# A minibinder on an oomycete PX domain

The covered surface of this PX domain-containing protein from Oomycota combines an exposed loop, a helical stretch bearing both nonpolar and basic side chains, and the edge of a strand. A 92-residue minibinder lays two helices and its C-terminal tail across them.

Target: MHPTKSSFPLNCIQTSVIDARKDARHTEYGIRVYFNLSGKEKVVYRRFSAFLQLQHLAQRHFQDRAYCCGGDRNCLLTKFLEPLFENTEFPKLHGAVFGKNSRAVVRVRLHFLNSFLIQLEEALCKIPPAIITRCENEGCKMTKLIKSFYGHVDL

Starting binder: SEKRRLVDEIVRILRRLFPGLKDDVEQLARVLRIYQKQSSERALRQILQLAEEAARDAARNPGVPEEEQAKRLFDRILLKIADDAGVTAIVH

Predicted structure:
Amino acid sequence: MHPTKSSFPLNCIQTSVIDARKDARHTEYGIRVYFNLSGKEKVVYRRFSAFLQLQHLAQRHFQDRAYCCGGDRNCLLTKFLEPLFENTEFPKLHGAVFGKNSRAVVRVRLHFLNSFLIQLEEALCKIPPAIITRCENEGCKMTKLIKSFYGHVDL
Amino acid sequence: SEKRRLVDEIVRILRRLFPGLKDDVEQLARVLRIYQKQSSERALRQILQLAEEAARDAARNPGVPEEEQAKRLFDRILLKIADDAGVTAIVH
């Protein structure tokens, strides 16, 4: 048998933002990733800009790369995930008036980032398992992007 | 809807109070428009009261720098939003 086809199916994870930590110049948000099938969990720390980059790369993928996952013109994940990434707004809160690493900015960002992760989890759970399996077996760039964001890289 | 009316009024006040901080005001306006969808009407009324109080304070204290006034008000508004949302994650 080929390897377990997928190190973790994207529709079998739970996520939440569990904390924020500050270094000298940046705030990182801790994402708890729980893998339903193995029962393992880990925490991945990401800056706010990494969420913005995830959105940007996902939007570009759905606009520019229509042929992965065996889709004729669009990635098979497009109808499940594109609406989420098009409709998500991340408050940037940059500028002199917004205190650098302020408690208020961090708390508001925590709320919106966690809301996004919940919506992403819900969207992934609506994808038929056969489509998830096919995308992961075919090396879909969108599945790789999401797994990389959660700190996992297929070999 | 009433929440949209409240957010529009808050944003109108912010724009009038801080004409030199257009980009910062529009960032907060975007937060308020996102928050509007999940907010309580009570929290939006409290934010409106904060903006109206800031307008009265600005009239009484014309020498205070615009940036300092905006920083104080925006911080209060953002904290009200976070409290209303019930943020439970720990910040270190």
């Amino acid at each position: 048998m080929h390897p377990t086809k997928s190190s973790f199916p994207l529709n079998c994870i739970q996520t939440s933002v569990i904390d924020a930590r500050k270094d000298a110049r940046h705030t990182e948000y801790g994402i708890r990733v729980y893998f339903n099938l193995s029962g393992k969990e880990k925490v991945v720390y990401r800056r706010f800009s990494a969420f913005l980059q995830l959105q940007h790369l996902a939007q570009r993928h759905f606009q520019d790369r229509a042929y992965c996952c065996g889709g004729d013109r669009n990635c098979l994940l497009t109808k499940f995930l594109e609406p989420l990434f098009e409709n998500t707004e991340f408050p940037k809160l940059h500028g002199a008036v917004f205190g650098k690493n302020s408690r208020a900015v961090v708390r508001v960002r925590l709320h919106f980032l966690n809301s996004f992760l919940i919506q992403l989890e819900e969207a992934l759970c609506k994808i038929p398992p056969a489509i998830i399996t096919r995308c992961e077996n075919e090396g879909c760039k969108m599945t790789k992007l999401i797994k990389s964001f959660y700190g996992h890289v297929d070999l | 809807s009433e929440k949209r009316r409240l957010v529009d009024e808050i944003v109108r006040i912010l724009r009038r109070l801080f004409p030199g901080l257009k980009d910062d005001v529009e960032q907060l306006a975007r937060v308020l428009r996102i928050y509007q969808k999940q907010s309580s009407e009570r929290a939006l009324r409290q934010i409106l009261q904060l903006a109206e109080e800031a307008a009265r304070d600005a009239a009484r204290n014309p020498g205070v720098p615009e940036e300092e006034q905006a920083k104080r008000l925006f911080d209060r508004i953002l904290l009200k939003i976070a409290d209303d949302a019930g943020v439970t994650a720990i910040v270190h």

All structures and binding effects described here are predicted by computation, not measured. Each design is built from, and compared with, the best so far, called the baseline.

## 1. E67D and D83A

Both swaps lie in binder helix 4, where Glu67 grazes target Ala96 and Asp83 forms a salt bridge with target Arg107. The variant probably binds about as strongly, and the baseline stands. Asp67 skims target Val97, while Ala83 makes no steady contact. The salt bridge appears dispensable, perhaps because water competes for exposed charges.

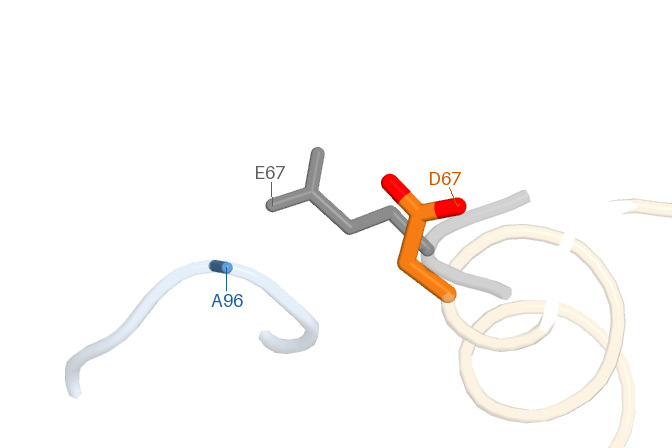
E67D beside target Ala96, with the old side chain gray, the new one orange and target residues blue. Only one of the repeated predictions is pictured each time, with dashes for its possible hydrogen bonds; the text counts only contacts that most of the models share.

## 2. V31F and I90E

Val31, in binder helix 2, touches target Pro91, Leu93 and Phe112. Ile90, in the tail, forms a backbone hydrogen bond with target Ala20. The interface after these swaps is plausibly more stable, and this design becomes the baseline.

Phe31 keeps valine's partners and also reaches target Val108, while Glu90 preserves the backbone bond. Binder Lys37 gains a salt bridge with target Glu89. Fuller occupation of a nonpolar hollow is a likely explanation, although neither swap is tested alone.

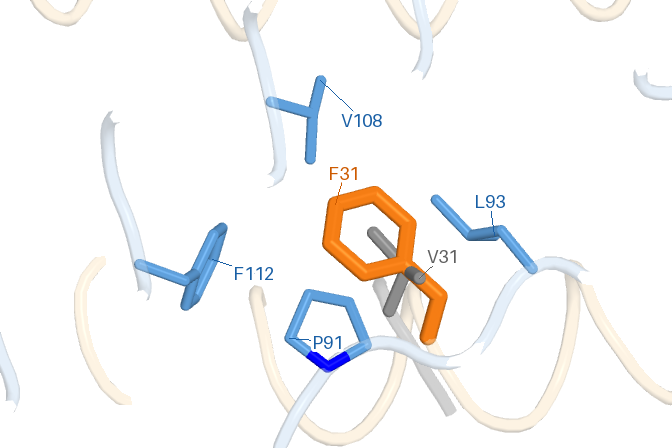
V31F among target Pro91, Leu93, Val108 and Phe112.

## 3. L21F

Leu21, in a binder loop, rests against target Val97. Predicted engagement of the target persists essentially unchanged, so leucine stays. Phe21 meets the same valine, and its larger ring finds no additional partner.

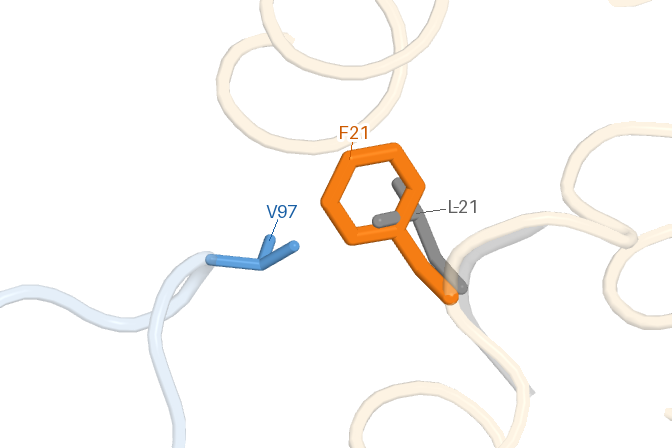
L21F beside target Val97.

## 4. I34L, F74N, D75L and E90H

In binder helix 2, Ile34 touches target Glu89 and Phe112. In helix 4, Phe74 covers target Val97 and Phe98, and Asp75 brushes target Ser102 and Ala104. Glu90 bonds to the target's Ala20 backbone. Introducing these swaps is expected to lower binding, and they are set aside.

Leu34 adds target Pro91, Leu75 only grazes Ala104, and His90 keeps the backbone bond. Asn74 still touches Phe98 but trades packing against Val97 for a hydrogen bond to its backbone. Losing aromatic cover over this nonpolar patch may be the main cost.

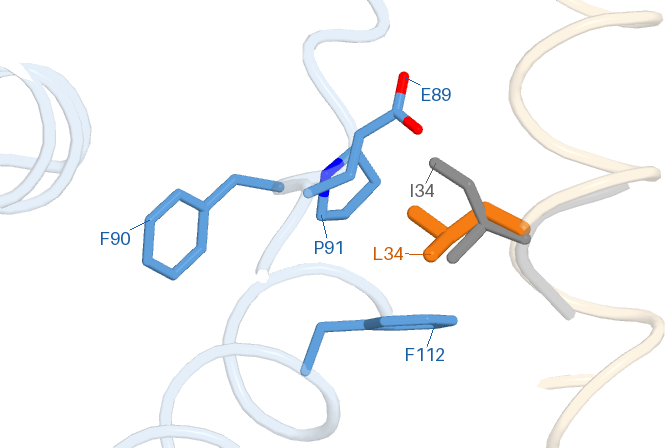
I34L near target Glu89, Pro91 and Phe112.

## 5. F31Y and A70L

Binder Phe31 sits among target Pro91, Leu93, Val108 and Phe112, while Ala70, in helix 4, touches target Val97. The prediction is that binding falls sharply, so the baseline holds. No reliable bound arrangement emerges. A hydroxyl may be hard to bury at position 31, or leucine may crowd a space suited to alanine.

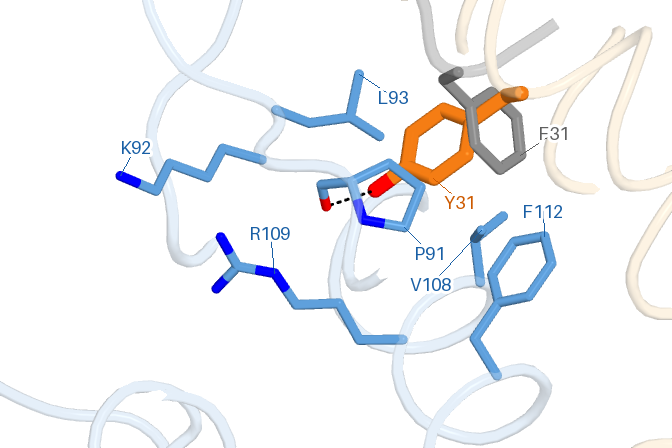
F31Y amid target Pro91, Leu93, Val108 and Phe112.

## 6. L78M and A82M

In binder helix 4, Leu78 contacts target Leu93, Phe98, Ala104, Val105 and Val108, and Ala82 lies against target Arg107. The double variant probably binds far less strongly and is discarded.

Met78 retains only Leu93 and Ala104. Met82 adds Val108, but binder Asp83 loses its salt bridge. Unbranched methionine may fill leucine's site poorly, or the extra bulk at position 82 may displace the helix.

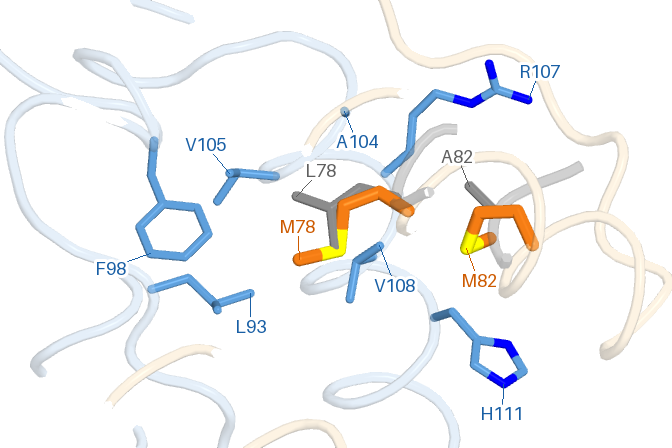
L78M and A82M with target Leu93, Phe98, Ala104, Arg107 and Val108.

## 7. D24Y

Asp24, in binder helix 2, touches target Gly95 and Val97 and hydrogen-bonds to the backbone of Ala96 and Val97. The interface is plausibly as stable as before, and aspartate is retained. Tyr24 gains target Phe98 but gives up the bond to Val97, which may be an even exchange.

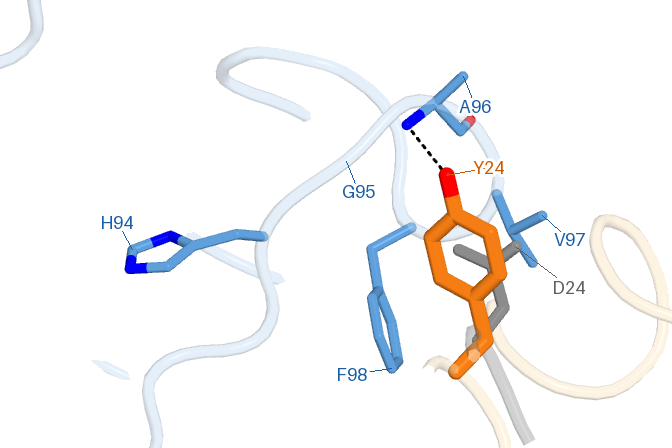
D24Y beside target Gly95, Ala96, Val97 and Phe98.

## 8. F31E, I34V, L79I and E90D

Binder Phe31 and Ile34 share target Phe112, Leu79 in helix 4 touches target Ala104, and Glu90 pairs with the target strand. Modelled engagement wanes steeply, and none of the swaps is kept. The binder has no dependable placement. Burying a carboxylate in the nonpolar site of Phe31 is the likeliest penalty, though the other swaps may contribute.

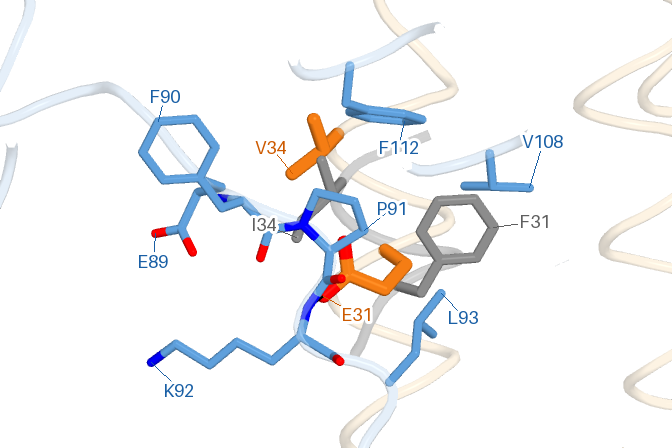
F31E and I34V near target Glu89, Pro91, Leu93 and Phe112.

## 9. E90P

Binder Glu90 contacts the target through its backbone bond to Ala20. Introducing E90P is predicted to raise binding, making this design the baseline.

Pro90 keeps that bond, presumably through its carbonyl, and adds packing against target Asp19. Binder Ala82 also picks up target Val108. Proline restricts backbone rotation, so it may hold the tail ready for strand pairing.

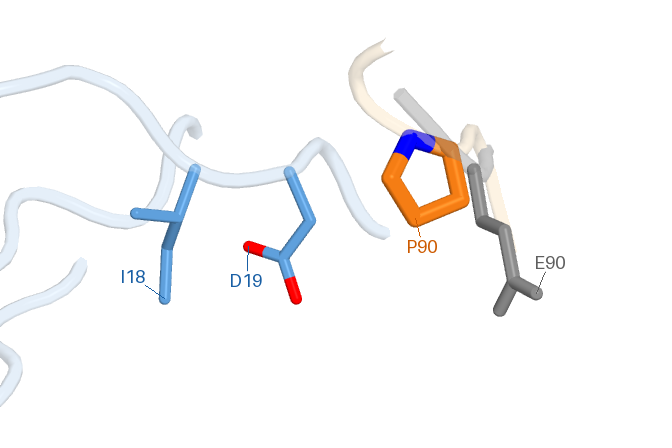
E90P beside target Ile18 and Asp19.

## 10. E67Q, L79I, P90K and V91R

Binder Glu67 skims target Ala96 and Val97, and Leu79 touches target Ala104. In the tail, Pro90 meets target Asp19 and Ala20, while Val91 lies against target Ala20 and Val106. The computed verdict is that binding is far down, and the baseline remains.

Gln67, Lys90 and Arg91 make no steady contacts, and Ile79 only brushes the target. Binder Ala89 and His92 also let go. This release of the tail suggests that long cationic side chains suit the site poorly, perhaps because target Arg21 and Lys22 are nearby.

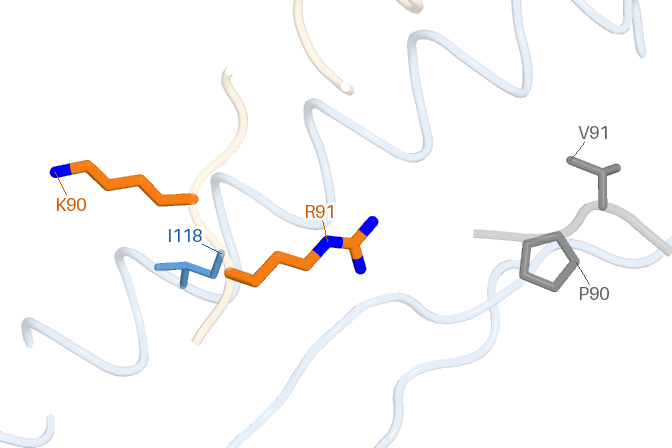
V91R and P90K with target Ile118, the old binder laid onto the new pose.

## 11. Q27M and L78K

Gln27, in binder helix 2, hydrogen-bonds to the backbone of target Leu93 and His94. Binder Leu78 occupies the nonpolar cluster around target Phe98 and Val108. The variant probably binds much less strongly and is dropped. No convincing complex is modelled. Methionine cannot replace glutamine's hydrogen bonds, and lysine would bring charge into the cluster; either could be responsible.

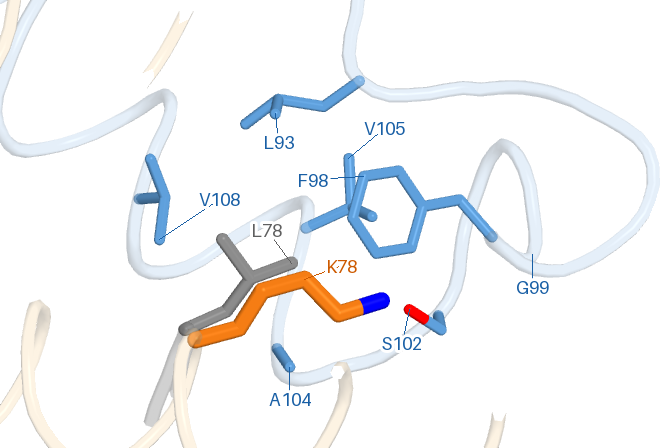
L78K among target Leu93, Phe98, Ala104, Val105 and Val108.

## 12. I34L, E67Q, L79E and V91I

Binder Ile34 touches target Glu89 and Phe112, and Glu67 grazes target Ala96 and Val97. Leu79 rests on target Ala104, and Val91 on target Ala20 and Val106. The resulting interface is plausibly more stable, and all four swaps enter the baseline.

Leu34 adds target Pro91, while Gln67 remains peripheral. Glu79 keeps Ala104 and forms salt bridges with target Arg103 and Arg107. Ile91 contacts target Lys22 and Val106. Both charge pairing and better packing could contribute.

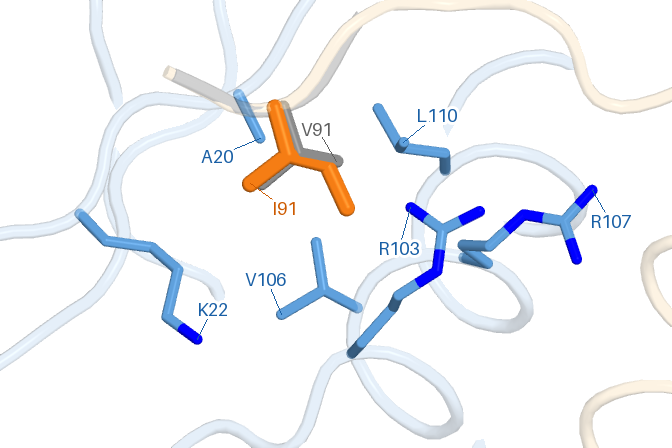
V91I near target Ala20, Lys22 and Val106.

## 13. E79Q

Binder Glu79 bridges target Arg103 and Arg107. Engagement is predicted to hold steady, and glutamate stays. Gln79 still touches target Ala104 and hydrogen-bonds to Arg107. A neutral polar group seems sufficient, so the salt bridges themselves are unlikely to explain the preceding gain.

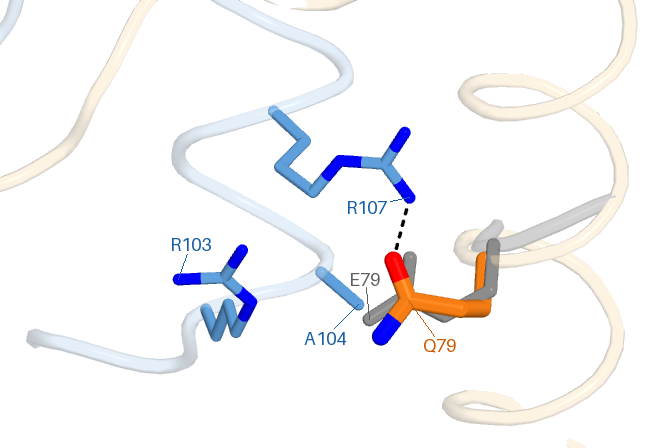
E79Q beside target Arg103, Ala104 and Arg107.

## 14. D24S

Binder Asp24 contacts the target from Gly95 to Val97, including two backbone groups. Introducing D24S is expected to leave binding intact, and the baseline is unchanged. Ser24 keeps only the packing against Val97, implying that aspartate's hydrogen bonds contribute little overall.

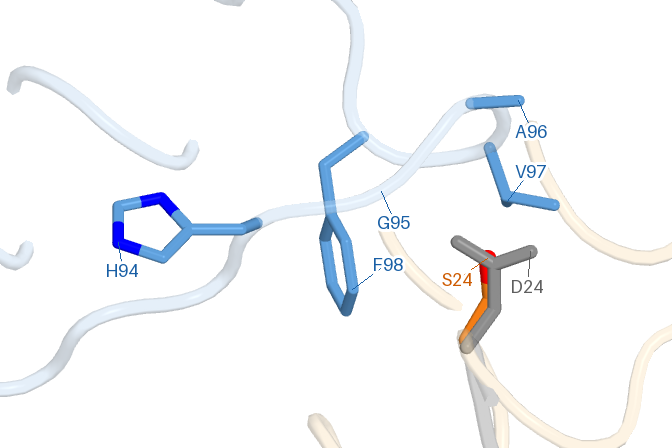
D24S beside target Gly95, Ala96 and Val97.

## 15. D75K

Asp75, in binder helix 4, lies against target Ala104. Predicted binding is flat, so the swap is not adopted. Lys75 makes only glancing contact with Ala104. Tolerance of charge reversal suggests a position largely open to solvent.

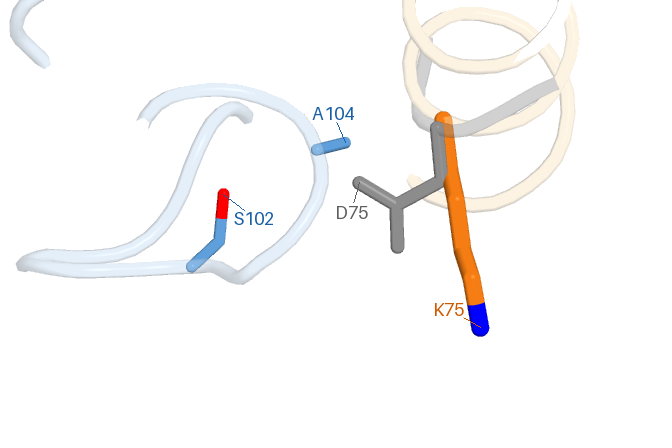
D75K near target Ser102 and Ala104.

## 16. L21I

Binder Leu21 touches target Val97. The L21I variant probably binds as strongly, and leucine remains. Ile21 keeps the contact, as phenylalanine does, so the exact shape of this nonpolar side chain seems unimportant.

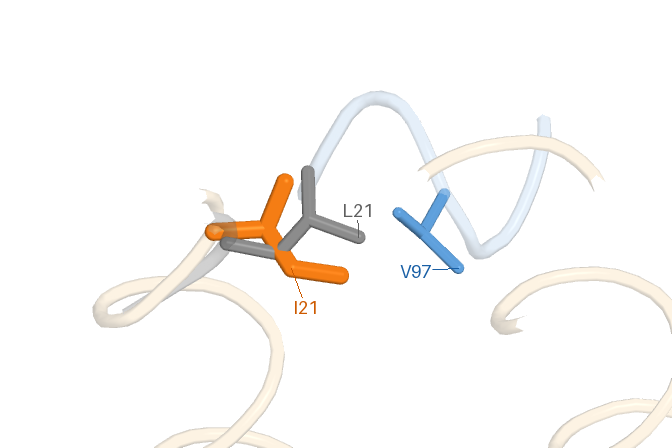
L21I beside target Val97.

## 17. D24H

Binder Asp24 hydrogen-bonds to the backbone of target Ala96 and Val97. The interface after D24H is plausibly just as stable, and the baseline stands. His24 preserves both bonds and adds target Phe98, but binder Ala70 loses target Val97. As with tyrosine, a ring here brings no net predicted benefit.

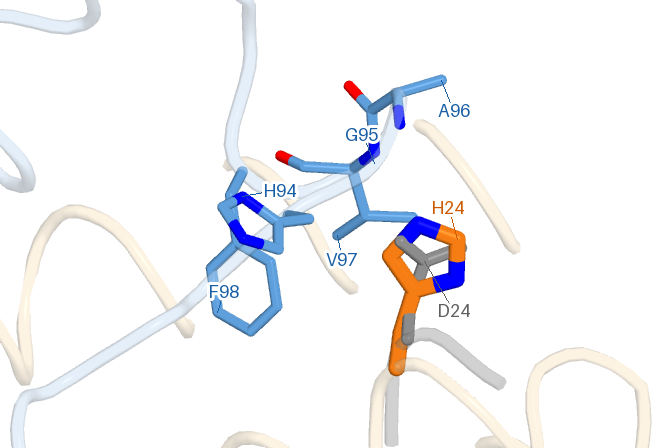
D24H beside target Gly95, Ala96, Val97 and Phe98.

## What the target favors

Design 12 is the best overall, with a confidently modelled interface and predicted binding far stronger than at the start. It carries V31F, I34L, E67Q, L79E, I90P and V91I.

Final binder: SEKRRLVDEIVRILRRLFPGLKDDVEQLARFLRLYQKQSSERALRQILQLAEEAARDAARNPGVPEQEQAKRLFDRILEKIADDAGVTAPIH

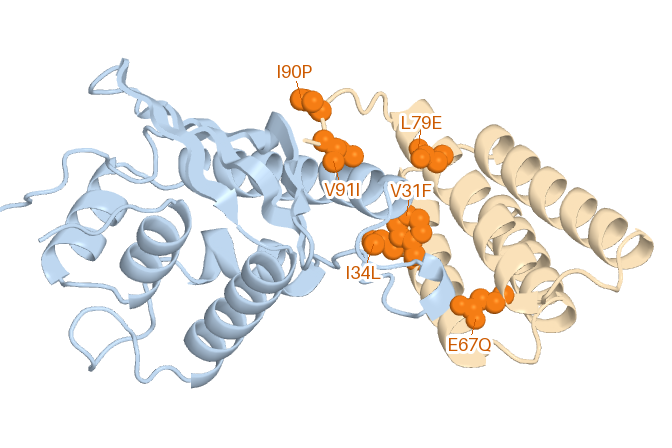
The final complex, with the target pale blue, the binder pale orange and side chains that differ from the start as orange spheres.

The predictions favor a nonpolar center: binder Phe31 and Leu34 against target Pro91 and Phe112, Phe74 over target Val97 and Phe98, and Leu78 between target Leu93 and Val108. Binder Gln27 supplies hydrogen bonds to the target loop. In the tail they favor proline at 90, the only swap to improve predicted binding alone, and a branched nonpolar residue at 91 against target Val106.

The rim is more permissive. Binder position 79 accepts glutamate or glutamine beside the target's arginines, position 21 accepts varied nonpolar residues, and positions 24 and 75 tolerate quite different chemistries.

The predictions argue against polar or charged groups at binder positions 31, 74 and 78, extra bulk at 70 and 82, and basic residues at 90 and 91. Each of these cautions comes from designs with several swaps, so individual blame remains an inference.